A minibinder against an alphaproteobacterial ferroxidase

The target is a ferroxidase from Alphaproteobacteria, possibly a single domain of it, and the binder is an 80-residue miniprotein.

Target sequence: MSLDESQFHEIADTFLDELFDHLDEQIGDRADVDMEDGILNVELDAGGTYIINKHAPNKQIWLASPKSGASHYEYKDERWIGTRDGADLQNRLAEELNVTLS

Starting binder: LKLRRRVVFVFPEGNFDYKELLKAKTDDELYKILTKQLKKMGIKDFEIEFYYDEEEGEQRPAEVIPKDGLAYFIFIYYKN

Computed backbone of the complex, before any changes:
Amino acid sequence: MSLDESQFHEIADTFLDELFDHLDEQIGDRADVDMEDGILNVELDAGGTYIINKHAPNKQIWLASPKSGASHYEYKDERWIGTRDGADLQNRLAEELNVTLS
Amino acid sequence: LKLRRRVVFVFPEGNFDYKELLKAKTDDELYKILTKQLKKMGIKDFEIEFYYDEEEGEQRPAEVIPKDGLAYFIFIYYKN
Repeated sequence: MSLDESQFHEIADTFLDELFDHLDEQIGDRADVDMEDGILNVELDAGGTYIINKHAPNKQIWLASPKSGASHYEYKDERWIGTRDGADLQNRLAEELNVTLS
Repeated sequence: LKLRRRVVFVFPEGNFDYKELLKAKTDDELYKILTKQLKKMGIKDFEIEFYYDEEEGEQRPAEVIPKDGLAYFIFIYYKN
């Protein structure tokens, strides 16, 4: 299932903005949570940096996690699903960062 | 125009020799340099995928996907 580019940017930007707000609210006291130019950067006080951003040519969100490495996600059934392992992006982040992202 | 300075970022961080990575000017050269470095790190089975973004001109993402272990994004772009 493919989105057009405009739809992808709307959905992905909304997802990243909401993710930023949730992470900043929940872990802002133990991480530097920053959003600039559509790139979400989470630098943990304990060490390690998450980078989450868009990869428009493939209509994906890319995650670089210090725990799980690089992965990419496509939008399916209102969820961001890992192209290699079928993992839900929000569930992975919630578990790794110990947060609640509904 | 003169070539601007190239920079490379690897995410997540790894034991890559970034100066050697910056020598790659083509996907073939990057593949060879990455292969050499991965073998020195003891990583023998891997795939490398290249993602084009020629419209941007400032970013050249690649991904290293070992059979065992974590994958890495490689970003190489020009900086003023």

The site spans target strand residues I51, K54, H55, W62 to A64 and A70 to H72, helical residues A56 to N58, and loop residues S65 to G69 and R84. All structures and binding changes here come from a prediction model, not from measurement. Each mutant is built on and compared with the current lead, initially the starting binder, and substitutions always refer to the binder.

1. P12S+Y51H+F75I. Loop residue P12 touches target G69, loop residue Y51 lies against target W62 and hydrogen-bonds to target H72, and strand residue F75 also meets W62. Predicted binding is sharply reduced, and the model cannot place the binder reliably. With these positions changed together, none can be singled out.

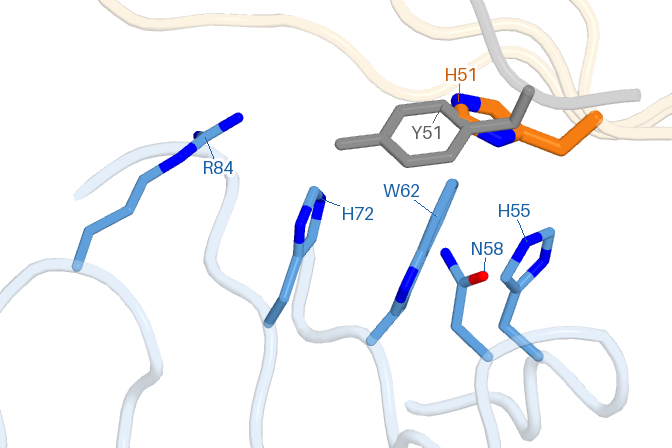
Y51H near target H55, N58, W62, H72 and R84, with the old side chain gray, the new one orange and target residues blue. Here and below, any dashes link polar atoms that lie close in one sampled model; a bond that most other predictions lack is treated as absent in the text.

2. F73M. In the binder's fourth strand, F73 rests against target W62, A64, A70 and H72. The calculation strongly disfavors this mutant and yields no dependable complex. Methionine is hydrophobic too, so the patch probably needs the flat, rigid shape of a ring.

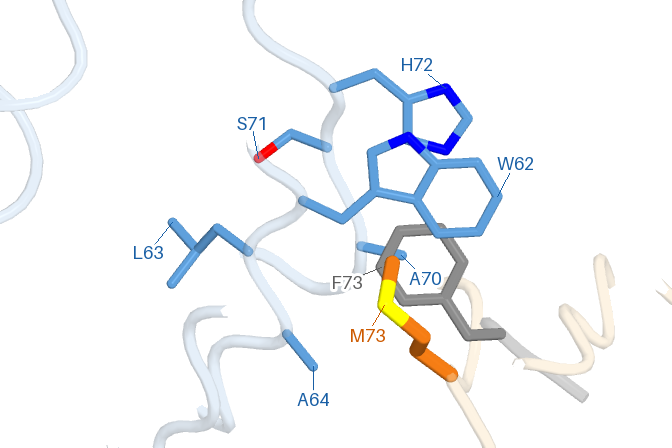
F73M with target W62, A64, A70 and H72.

3. F9K. F9, in the first strand, has no consistent contact with the target. The substitution is computed to be favorable, and the mutant becomes the current lead. Lysine makes no lasting contact either, so the interface does not explain the gain.

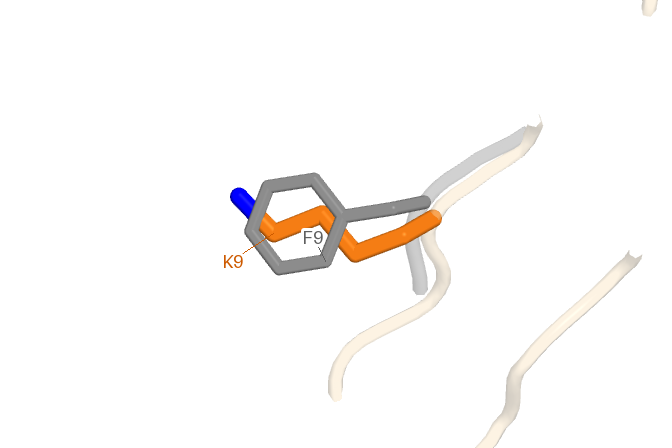
F9K, with no target residue close enough to draw.

4. A71W. Binder loop residue A71 touches target A70, and their backbones share a hydrogen bond. Predicted binding falls steeply, leaving no trustworthy docked structure. Backbone pairing requires a close approach, which the bulky indole probably obstructs.

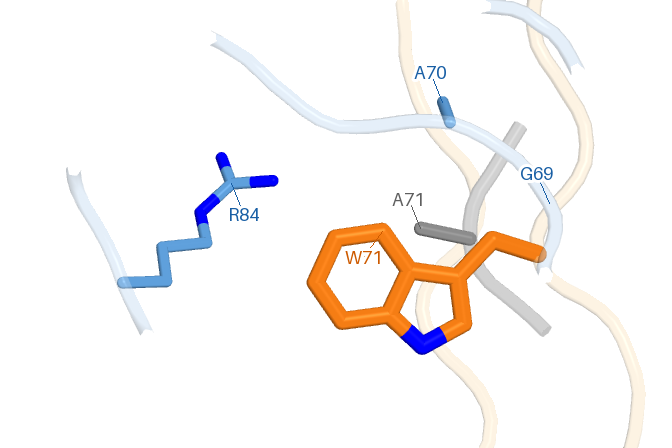
A71W beside target G69, A70 and R84.

5. Y51H. The tyrosine contacts target W62 and hydrogen-bonds to target H72. Predicted binding is improved, and the current lead now carries F9K+Y51H. Histidine stays against W62 but hydrogen-bonds to target N58, while binder Y52 gains a backbone hydrogen bond to target H55. The shorter ring may let this loop settle closer. This also points to P12S, F75I or the combination as the trouble in mutant 1, although that mutant lacked F9K.

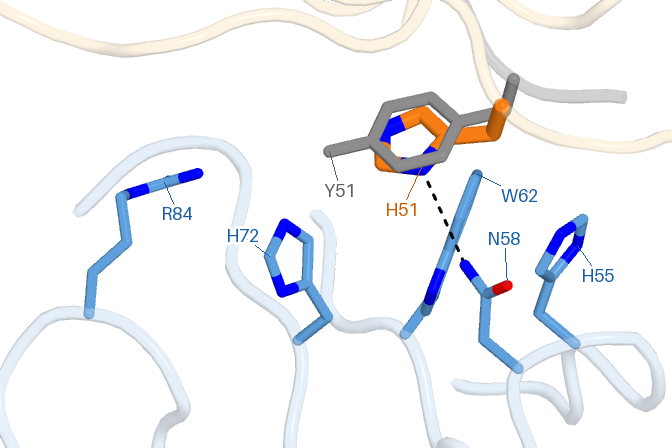
Y51H among target H55, N58, W62 and H72.

6. L70K. Binder loop residue L70 lies along target S68 and G69. Predicted binding is essentially unchanged, so the current lead stays. Lysine keeps those contacts and adds a hydrogen bond to the backbone of target P66. The cost of taking a charged group partly out of water may offset that bond.

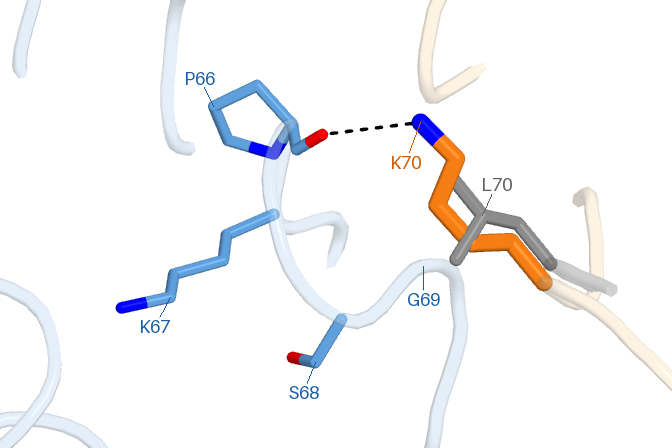
L70K along target P66, K67, S68 and G69.

7. F73V. In the current lead, F73 covers target W62, A70, S71 and H72. Valine is computed to be highly unfavorable, with no reliable binding arrangement. It suits a strand, but is probably too short to span this patch.

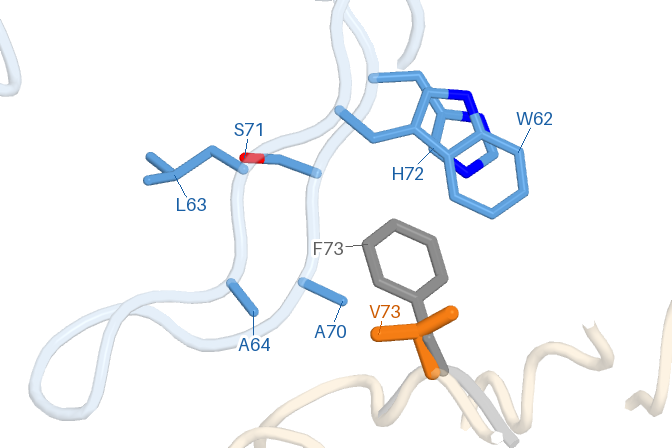
F73V facing target W62, A70, S71 and H72.

8. F73N. The same phenylalanine, lying over target W62 and A70 to H72, becomes a small polar amide. The calculation heavily disfavors it, and the binder's position is uncertain. Methionine, valine and asparagine differ in size and polarity, but all lack the aromatic face that this pocket seems to need.

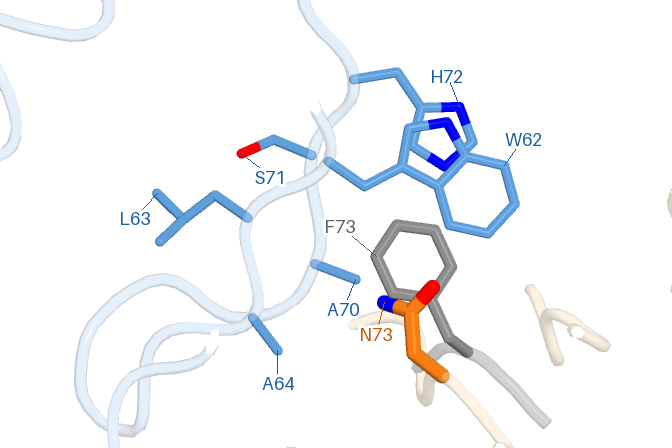
F73N opposite target W62, A70, S71 and H72.

9. Y72V. Binder Y72, in the fourth strand, only grazes target A70. Predicted binding is reduced. Valine makes the same marginal contact, but neighboring binder A71 no longer rests against A70. The tyrosine may therefore help position the adjacent loop.

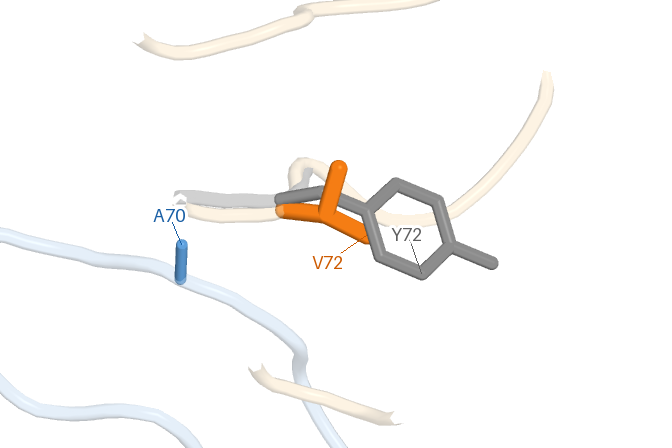
Y72V near target A70.

10. Y52H. Binder loop residue Y52 hydrogen-bonds through its backbone to target H55. This mutant is disfavored by the calculation. Histidine has no persistent target contact, so even the backbone bond is gone. A larger, less polar ring may be what holds this stretch in place.

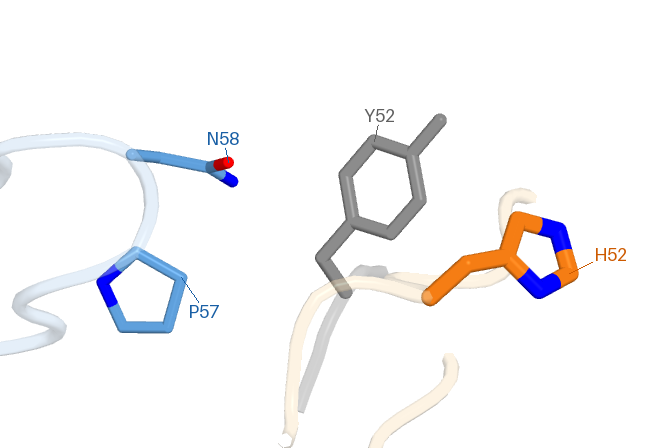
Y52H near target P57 and N58.

11. F11Y+Y72N+F73S. First-strand residue F11 meets target I51, Y72 brushes target A70, and F73 covers target W62 and A70 to H72. Predicted binding drops greatly, and no credible complex emerges. Losing the ring at 73 could suffice, given the earlier mutants, but the contributions cannot be separated.

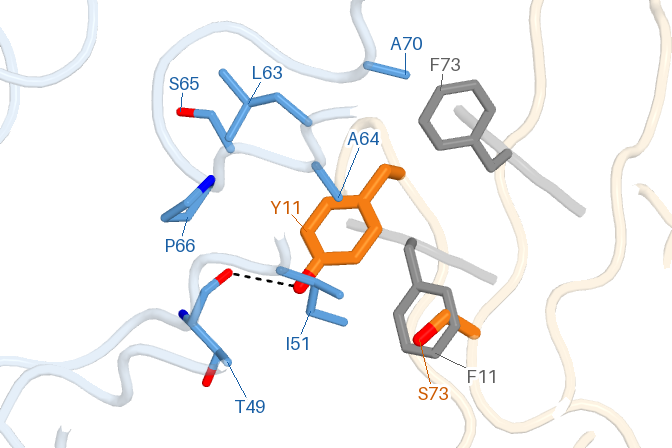
F11Y and F73S with target I51, A64, S65 and A70.

12. E63K. From the third strand, E63 hydrogen-bonds to target H72 and forms a salt bridge with target R84. The charge reversal is computed to be strongly unfavorable, and the model finds no secure placement. Lysine cannot replace the carboxylate as an acceptor and would be expected to repel the arginine.

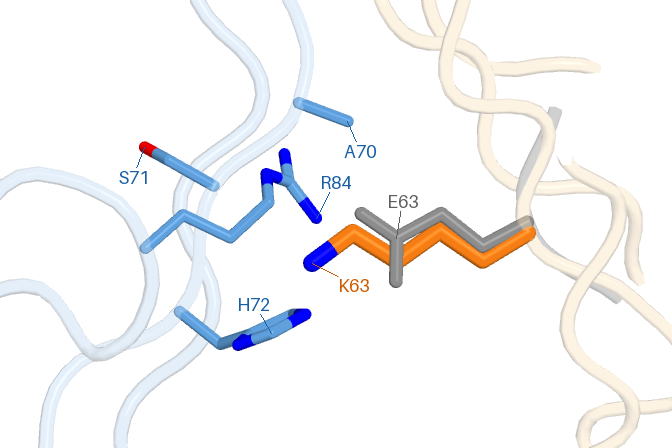
E63K laid onto the earlier design's pose, with target H72 and R84.

13. P61V. Binder loop residue P61 sits against target W62. Predicted binding is greatly reduced. Valine still touches W62, but the backbone hydrogen bond from binder Y52 to target H55 disappears. Proline restricts backbone geometry, so it probably shapes the loop as well as contacting the indole.

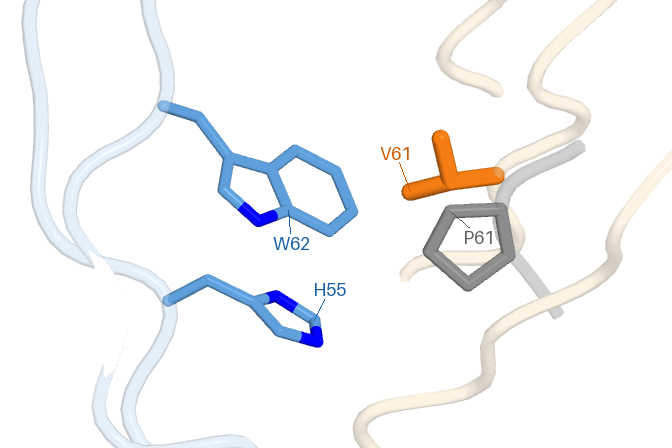
P61V with target H55 and W62.

14. P12A+H51S+A71Q. P12 touches target S65 and G69, H51 engages target N58 and W62, and A71 pairs with the backbone of target A70. The calculation strongly disfavors the combination and gives no dependable structure of the pair. Lost proline rigidity, a missing ring at 51 and crowding at 71 are all plausible causes.

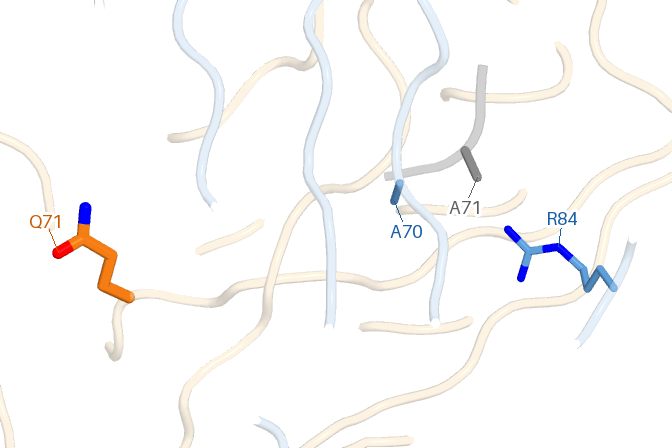
A71Q laid onto the earlier design's pose, with target A70 and R84.

15. F11L+Y52F+L70K. F11 meets target I51, Y52 bonds through its backbone to target H55, and L70 lies along target S68 and G69. Predicted binding is improved, and all three substitutions enter the current lead. L11 keeps the I51 contact, F52 keeps its hydrogen bond and now rests against target P57, and K70 adds its bond to the target P66 backbone. Since L70K alone made little difference, better hydrophobic fit at 11 or 52 is a likely explanation, though neither is tested separately.

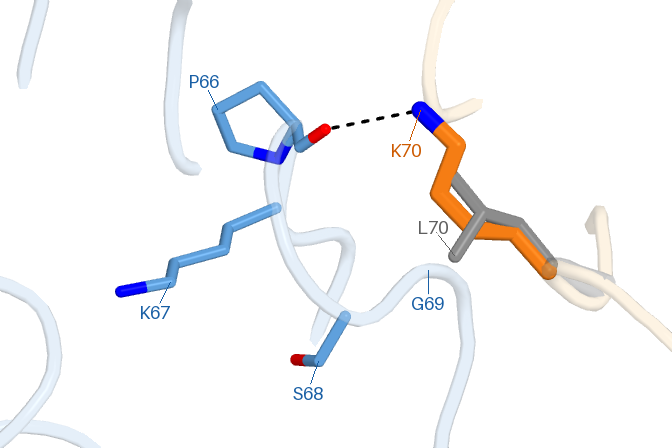
L70K beside target P66, K67, S68 and G69.

16. T35S. T35, in the binder's second helix, makes no regular contact with the target. The calculation is about neutral, and the current lead is retained. Serine also stays clear of the target, so removing a methyl group here probably matters little.

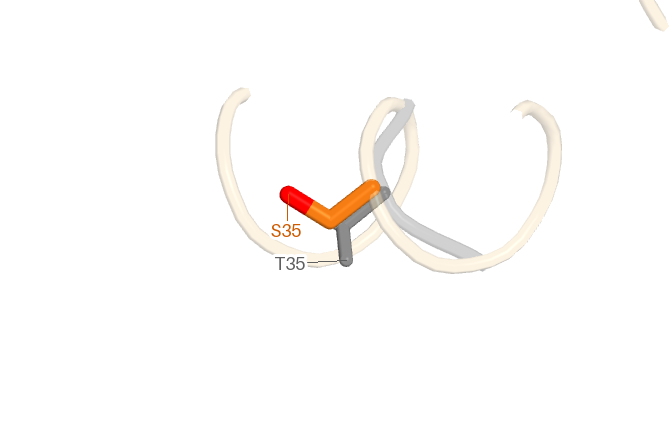
T35S, with no target residue near enough to show.

17. K70S. K70 runs along target S68 and G69 and hydrogen-bonds to the target P66 backbone. Predicted binding is severely reduced, with no reliable placement of the binder. Leucine served here without that bond, so the likelier loss is the long aliphatic stretch that leucine and lysine both provide.

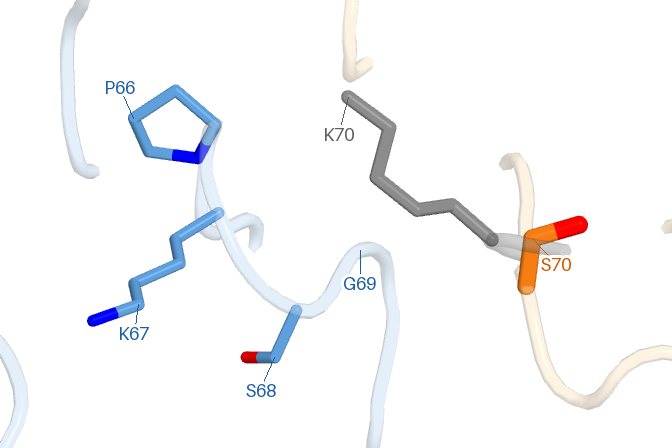
K70S laid onto the earlier design's pose, with target P66, K67, S68 and G69.

The best design is mutant 15, which carries F9K+F11L+Y51H+Y52F+L70K. Its interface is modelled with confidence, and its predicted binding is much better than that of the starting binder.

Final binder: LKLRRRVVKVLPEGNFDYKELLKAKTDDELYKILTKQLKKMGIKDFEIEFHFDEEEGEQRPAEVIPKDGKAYFIFIYYKN

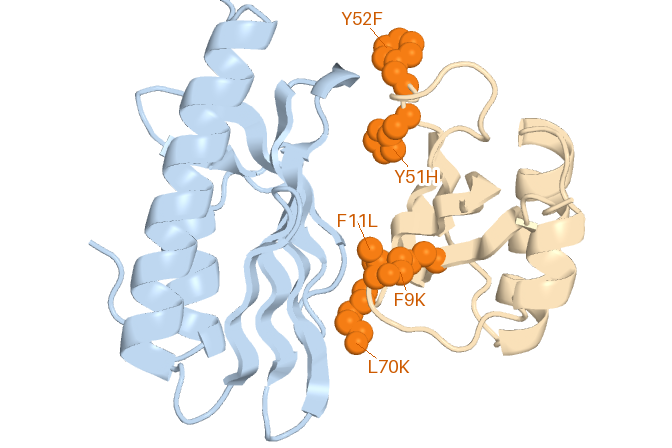
The final complex, with the target pale blue, the binder pale orange and side chains that differ from the start as orange spheres.

The predictions favor a binder that surrounds target W62 with rings: phenylalanine at 73, which also covers target A70 to H72, proline at 61, and histidine at 51, which reaches target N58. Binder F75 joins this cluster and P12 meets the target around S65 and G69, although neither is tested alone. They also favor an acid at 63, facing target H72 and R84, where binder E49 and I65 add untested contacts with the arginine.

Around this core, the predictions favor a small residue at 71 for backbone pairing with target A70, tyrosine over valine at 72, and a long side chain at 70. The best design places leucine at 11 against target I51 and phenylalanine at 52 against target P57, with binder E54 also touching P57 and bonding to the target A56 backbone. Lysine at 9 is favored for reasons the contacts do not reveal. The changes to avoid, by these calculations, are loss of the ring at 73, positive charge at 63, bulk at 71, a short side chain at 70, valine at 61 and histidine at 52.